The binder, a nanobody, covered a largely helical surface of a DUF1488 domain-containing protein from Pseudomonadota, along with a short loop and the end of the chain. Hydrophobic side chains lay there among charged and polar ones.

Target sequence: MIDFPNHSRSYDQTRRAVRFWGHDSAIEASFFISEDALRRIQPNSRADESGFLNAFDRNRDLICAAAARIYVRGSRGSYDLVAANF

Starting nanobody: DVQLVESGGGLVQPGGSLRLSCVASGFNIGYFNVGWVRQAPGKGLEWVSDIRFKGEIYYADSVKGRFAISRDNAKNTLYLQMNRLKPEDTAVYYCARHSNYEGPGSVDDILIAGQGTQVTVSS

The predicted pose of the binder on its target:
């Protein structure tokens, strides 16, 4: 089962997404949640890096649950969460 | 577009029952904290019930044992079954999507609400 004990996250300007990490035993997977997904989740957030990071932080549990839904063990090292996943 | 649409309100005698429905569009209702709030004539918003995205269900003390919240994720629909209605239940009932930041029982964290459906409990 993947979990998300690492609370670190960063904004990726090139991808226009917030990156975070999940752990499945010894395997680490990267997740990117898009700006559009974050706006669907928290429509009143600022449309800049600090606003997207704040939207992520305020909704971390919900976003990690979405990441767990799309995760497939051994399939990929990196996953994208888009608006349609919410 | 993100939208919530309530229905099922009406006029009912004390002791009666109604079932409210709320259809969500533009997001998956099962992935968010959703619930019901109400506004009685001349009063502020009052929290009624929540179902959290992890499935936990909460009720205001004034409705416990009489109201039942549920959802049908396949229909993207939230329900409120209201039994043993009292005149003090008279209000406009709103379906609401809450932020994940506040705990249950808050009206200050509503991000999206519908237009409401009138429930009137009167002889």
């Amino acid at each position: 089962m993947i979990d998300f004990p690492n609370h670190s996250r960063s904004y990726d300007q090139t991808r226009r997404a917030v990156r975070f990490w999940g752990h499945d035993s010894a395997i680490e997977a990267s997740f990117f949640i898009s700006e559009d997904a974050l706006r669907r989740i928290q429509p009143n957030s600022r449309a800049d890096e600090s606003g997207f990071l704040n939207a992520f932080d305020r909704n971390r549990d919900l976003i990690c649950a979405a990441a767990a839904r799309i995760y497939v063990r051994g399939s990929r090292g990196s996953y994208d969460l888009v608006a349609a996943n919410f | 577009d993100v939208q919530l649409v309530e229905s099922g309100g009406g006029l009912v005698q004390p002791g009666g029952s109604l079932r409210l429905s709320c259809v969500a569009s533009g997001f998956n209702i099962g992935y968010f904290n959703v619930g019901w709030v109400r506004q009685a004539p001349g009063k502020g918003l009052e929290w009624v019930s929540d179902i959290r995205f992890k499935g936990e269900i909460y009720y205001a003390d004034s409705v416990k044992g009489r109201f039942a919240i549920s959802r049908d994720n396949a229909k993207n629909t939230l329900y409120l079954q209201m039994n043993r209605l009292k005149p003090e239940d008279t209000a406009v009932y709103y379906c609401a999507r809450h932020s994940n930041y506040e705990g249950p029982g808050s009206v200050d964290d509503i991000l999206i609400a519908g237009q409401g459906t009138q429930v009137t409990v009167s002889s």

All structures and binding outcomes here were predicted rather than measured. Numbering runs sequentially along each chain, not by an antibody scheme. Each candidate was made from the baseline, the best design up to that point.

## Candidate 1: F32L

The change was F32L, and predicted affinity stayed about the same. The binder's Phe32 had rested against target Ile41, Leu62 and Phe86, whereas leucine reached only Leu62. Elsewhere, binder Tyr101 left target Arg58, but new polar contacts may have compensated, including a salt bridge from binder Arg52 to target Asp61. The baseline kept Phe32.

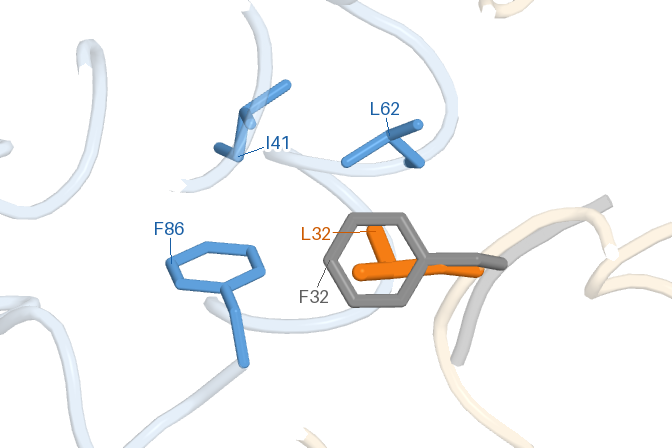
F32L with target Ile41, Leu62 and Phe86, showing the old side chain in gray, the new one in orange and the target's residues in blue. The close-ups each come from a single predicted structure, whose polar contacts are dashed; the text goes by what most predictions agree on, which may be fewer bonds.

## Candidate 2: F27R and Y31M

With F27R and Y31M in the binder, predicted binding fell sharply. Phe27 had leaned on target Arg40, and Tyr31 on target Arg69, Asn85 and Phe86. No reliable pose emerged, so the loss of either ring, or repulsion between the new arginine and Arg40, could have been responsible.

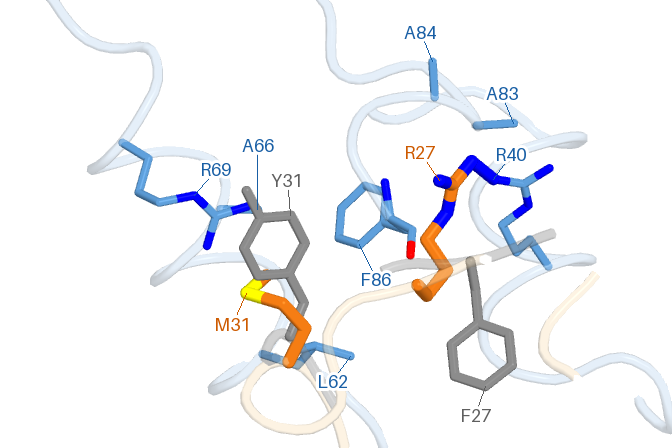
Y31M and F27R amid target residues including Arg40, Arg69 and Phe86.

## Candidate 3: Y31E

Relative to the baseline, Y31E made the modelled interaction far weaker. Glutamate might in principle have paired with target Arg69, but the binder could no longer be placed with confidence. An opposite charge was apparently no substitute for tyrosine's broad packing surface.

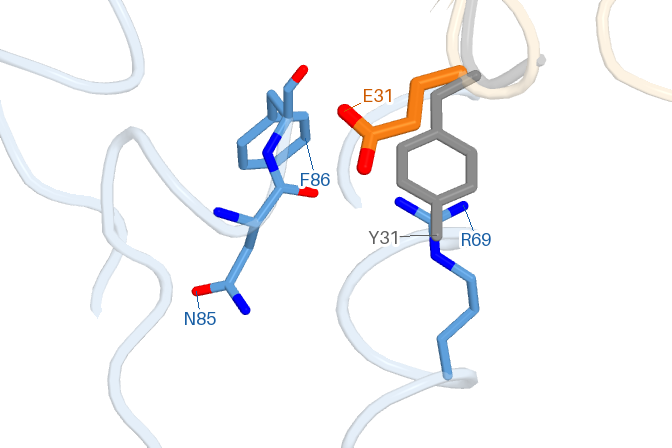
Y31E laid onto the earlier design's pose, with target Arg69, Asn85 and Phe86.

## Candidate 4: N28M and Y101K

For N28M with Y101K, the predicted outcome was a large loss of affinity. Binder Asn28 had hydrogen-bonded to the backbone of target Phe86, and binder Tyr101 had lain against target Arg58. Lysine may have been repelled by that arginine, but without a dependable pose or separate tests, the cause stayed open.

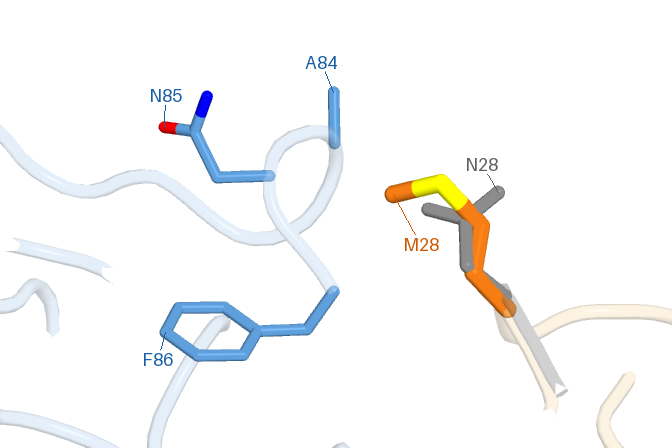
N28M beside target Ala84, Asn85 and Phe86.

## Candidate 5: N28I and L111N

When N28I and L111N were made, predicted binding went up. Ile28 gave up one hydrogen bond to target Phe86 but kept the backbone-to-backbone bond and the packing. Leu111 had only grazed target Ile41 and Asn44, whereas Asn111 hydrogen-bonded to the target's Ile41 backbone and Gln42 and rested on Pro43.

A small amide plausibly suited this loop's polar groups, though neither change was tested alone. Both entered the baseline, despite some lost packing by binder Tyr31 and Tyr101.

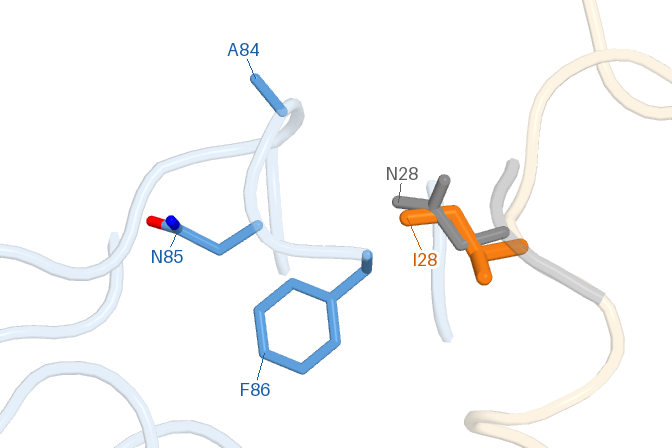
N28I beside target Ala84, Asn85 and Phe86.

## Candidate 6: V34I

Compared with the new baseline, V34I made the computed interaction stronger. Neither side chain touched the target steadily. Binder Tyr31 regained target Asn85, while binder Ile112 lost target Pro43. These contacts did not explain the gain, although the extra methyl group may have adjusted the nanobody's own packing. Ile34 was carried forward.

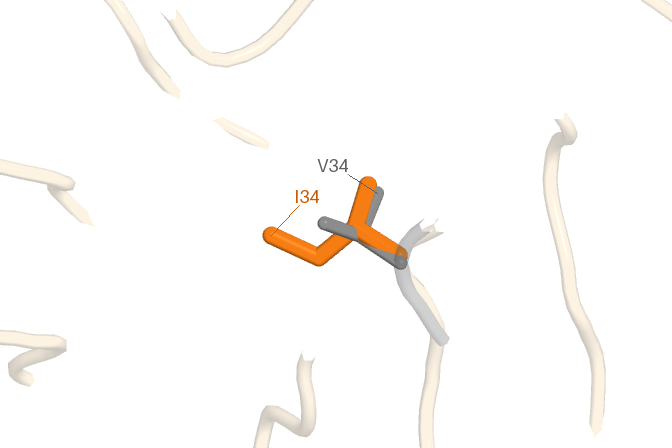
V34I, with no target residue close enough to be drawn.

## Candidate 7: I28P and Y31N

This candidate combined I28P and Y31N, and the prediction was a large loss of affinity. No trustworthy pose was found. Proline lacks a backbone NH and restricts the chain, so it may have broken Ile28's backbone bond to target Phe86. Asparagine meanwhile removed the ring that had covered target Arg69 and Asn85.

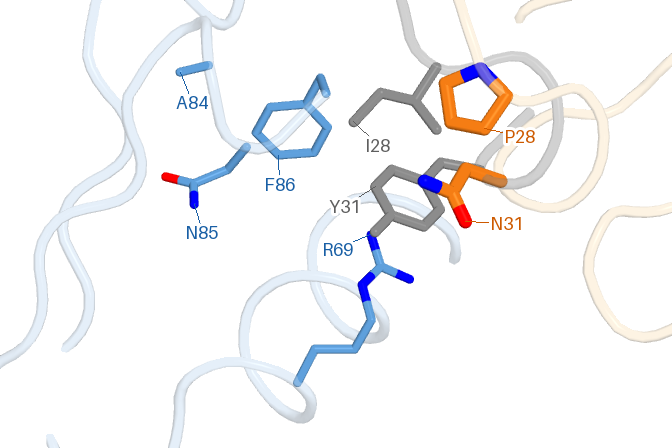
Y31N and I28P with target Arg69, Ala84, Asn85 and Phe86.

## Candidate 8: F32V

With F32V in place, predicted binding dropped steeply, and the binder's position became uncertain. Leucine had been tolerated here in the starting design while still reaching target Leu62. The shorter, beta-branched valine probably extended too little into the hydrophobic patch of target Ile41, Leu62 and Phe86.

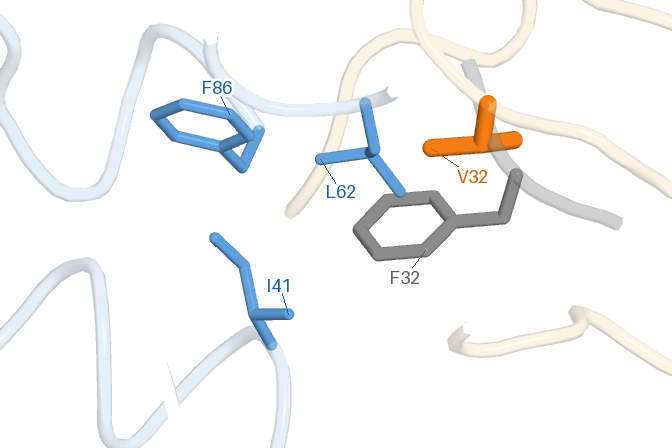
F32V with target Ile41, Leu62 and Phe86.

## Candidate 9: F53N and Y101R

Against the baseline, F53N with Y101R made the modelled interaction far weaker, leaving no credible pose. Binder Phe53 had covered target Asp61, Leu62 and Ala65, while Tyr101 had no steady contact at this stage. Losing the ring on that helix was one plausible cause, and adding positive charge near target Arg58 was another.

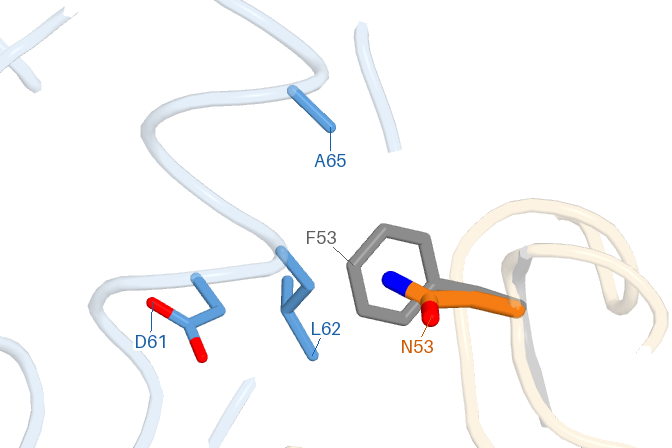
F53N laid onto the earlier design's pose, with target Asp61, Leu62 and Ala65.

## Candidate 10: I29L and N100D

For I29L with N100D, the predicted outcome was a gain of affinity. Binder position 29 made no steady target contact before or after. Asn100 had simply rested on target Arg58, but Asp100 formed a backbone-to-backbone hydrogen bond with it, packed against target Asn59, and hydrogen-bonded to the backbone of target Asp61 and Leu62. Binder Tyr101 also engaged Arg58, and binder Val2 met target Arg40.

Aspartate is well suited to the free backbone NH groups near the start of a helix, which may have outweighed the nearby like charge of Asp61. The share due to Leu29 was unknown, and both changes joined the baseline.

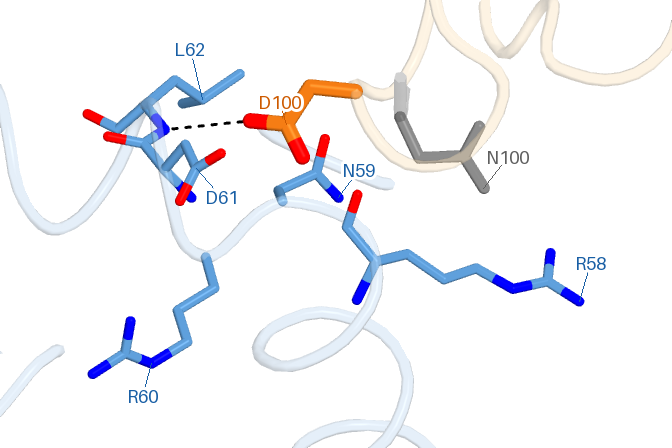
N100D beside target Arg58, Asn59, Arg60, Asp61 and Leu62.

## Candidate 11: F53R

When F53R was made, predicted binding went far down. Arginine hydrogen-bonded to the backbone of target Asp61 and still touched Asp61 and Leu62, but it lost target Ala65 and formed no salt bridge. Binder Asp100 lost its bond to the Asp61 backbone, as did binder Ser99 its bond to target Gln42. This helix face seemed to prefer a flat, nonpolar ring.

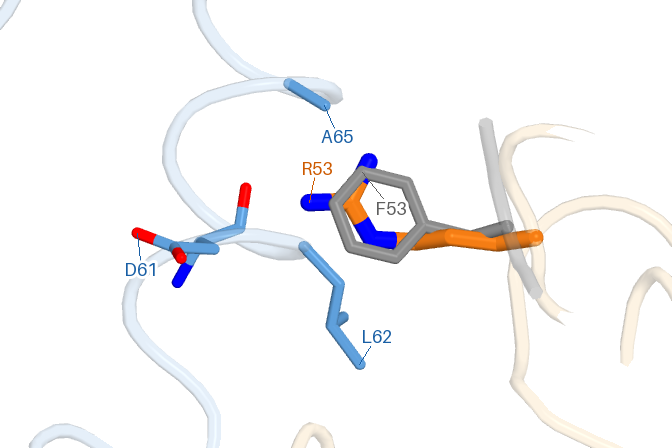
F53R with target Asp61, Leu62 and Ala65.

## Candidate 12: F32L and Y101D

Relative to the baseline, F32L with Y101D made the computed interaction far weaker. Leu32 again lost target Ile41 and Phe86, and binder Ser99 lost target Gln42. Asp101 kept tyrosine's contacts with target Arg58 and added a salt bridge. Since F32L had earlier been neutral, either Asp101 cost more than its contacts suggested or this baseline depended more on Phe32.

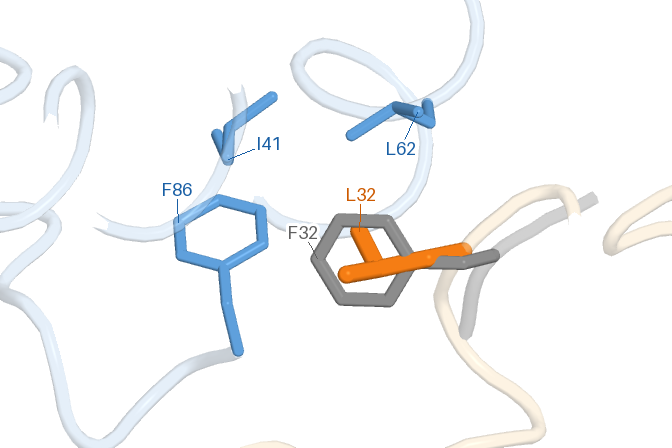
F32L with target Ile41, Leu62 and Phe86.

## Candidate 13: I28N and Y31N

The changes were I28N and Y31N, and the prediction was a loss of affinity. The restored Asn28 held the same contacts with target Phe86 as isoleucine. Asn31 traded packing against target Arg69 and Asn85 for a hydrogen bond to Arg69. That fitted a preference for the ring, although the reversion may also have contributed.

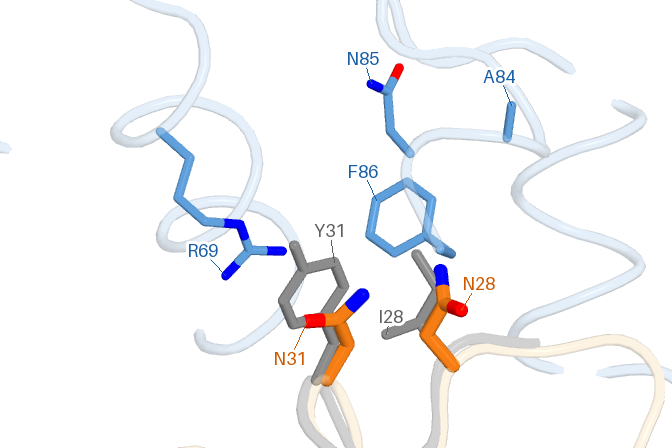
Y31N and I28N with target Arg69, Ala84, Asn85 and Phe86.

## Candidate 14: F53Y and D100S

With F53Y and D100S in the binder, predicted binding fell heavily. Tyr53 kept phenylalanine's packing and added a hydrogen bond to the backbone of target Asp61. Ser100 still bonded to the target backbone but lost Asn59 and Leu62 there, and binder Ser99 lost target Gln42. Serine may have gripped the helix less well, or the tyrosine hydroxyl may have been costly to bury.

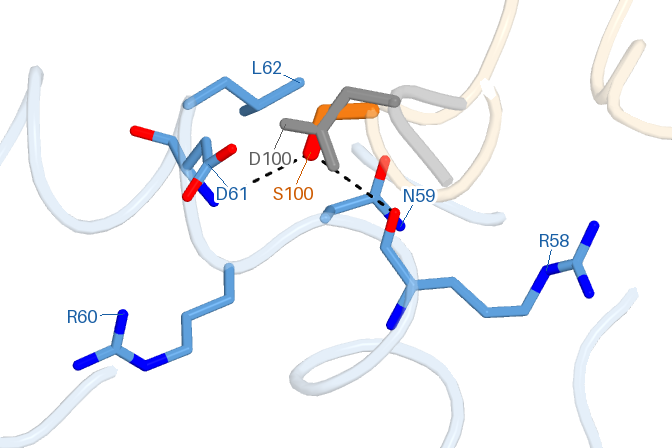
D100S beside target Arg58, Asn59, Arg60, Asp61 and Leu62.

## Candidate 15: G26E and F32Y

Compared with the baseline, G26E with F32Y made the modelled interaction far weaker. Glu26 retained the backbone hydrogen bond to target Arg40. Tyr32 kept target Ile41 and Phe86 but lost Leu62, and binder Ser99 again lost target Gln42. A hydroxyl may have fitted the hydrophobic patch poorly, and replacing a flexible glycine could have strained the binder's loop.

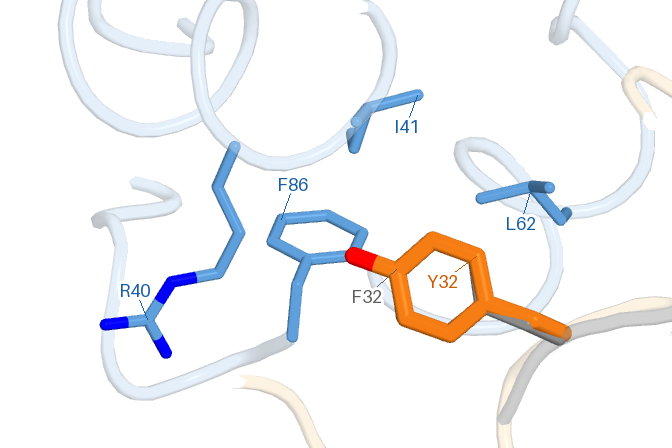
F32Y with target Arg40, Ile41, Leu62 and Phe86.

## Candidate 16: D100N and N111D

For D100N with N111D, the predicted outcome was a large loss of affinity, with no reliable pose. Both binder positions had bonded to target backbone. Asn100 lacked the charge that may have suited target Asp61 and Leu62's NH groups, while the Asp111 side chain could not donate a hydrogen bond to the carbonyl of target Ile41. Either could have mattered.

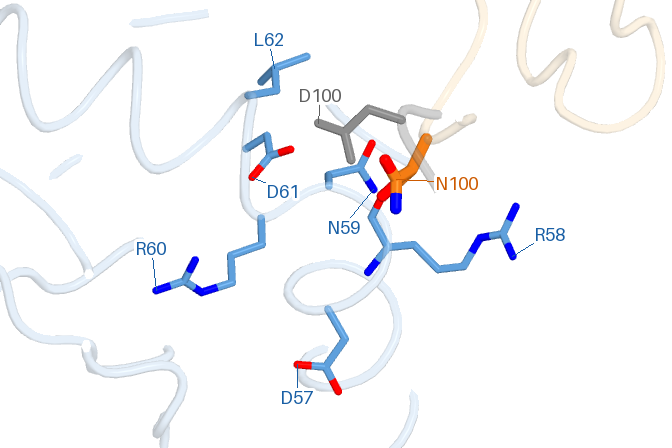
D100N beside the target stretch from Asp57 to Leu62.

## Candidate 17: N111F

When N111F was made, predicted binding dropped sharply. Phenylalanine lay against target Gln42 but gave up the hydrogen bond to the target's Ile41 backbone, and binder Ser99 lost its bond to Gln42. A new salt bridge from binder Asp109 to target Arg58 did not compensate. This single change supported a need for a small polar side chain here.

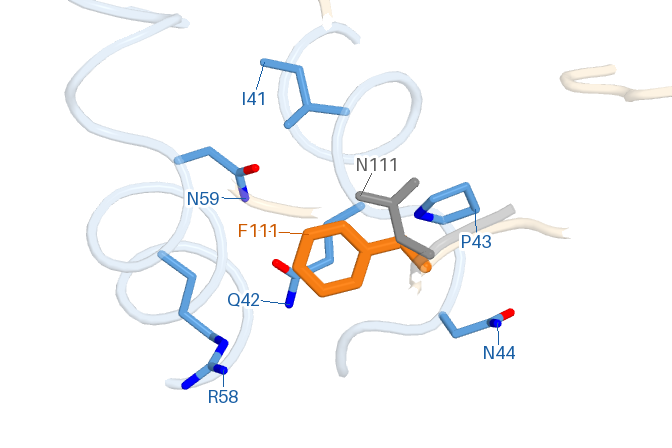
N111F with target Ile41, Gln42, Pro43, Asn44, Arg58 and Asn59.

## The resulting design

Candidate 10 was the best overall, carrying N28I, I29L, V34I, N100D and L111N. It was predicted to bind far better than the starting nanobody, through a confidently modelled interface.

Final sequence: DVQLVESGGGLVQPGGSLRLSCVASGFILGYFNIGWVRQAPGKGLEWVSDIRFKGEIYYADSVKGRFAISRDNAKNTLYLQMNRLKPEDTAVYYCARHSDYEGPGSVDDINIAGQGTQVTVSS

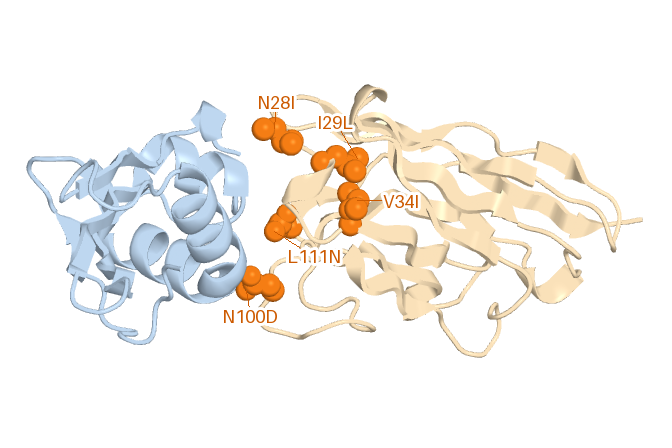
The final complex, with the target pale blue, the binder pale orange and the side chains that differ from the start as orange spheres.

## What the target wanted

The predictions favored an aromatic core on the binder: Phe32 on target Ile41, Leu62 and Phe86, Phe53 on target Asp61, Leu62 and Ala65, and Tyr31 on target Arg69 and Asn85. Around it they favored hydrogen bonds to the target's backbone, from Asp100 to Arg58, Asp61 and Leu62, from Asn111 to Ile41, and from the main chain of Ile28 to Phe86. Binder Arg97 also bonded to target backbone but was never varied, and Ile34 helped without steady contact.

The clearest things to avoid, each predicted to weaken binding on its own, were glutamate at binder position 31, valine at 32, arginine at 53 and phenylalanine at 111. Paired changes also cast doubt on proline at 28 and on charged residues at 26, 27 and 101. No candidate that gained a salt bridge improved on its baseline, so the predictions favored preserving ring packing and backbone hydrogen bonds over matching the target's surface charges.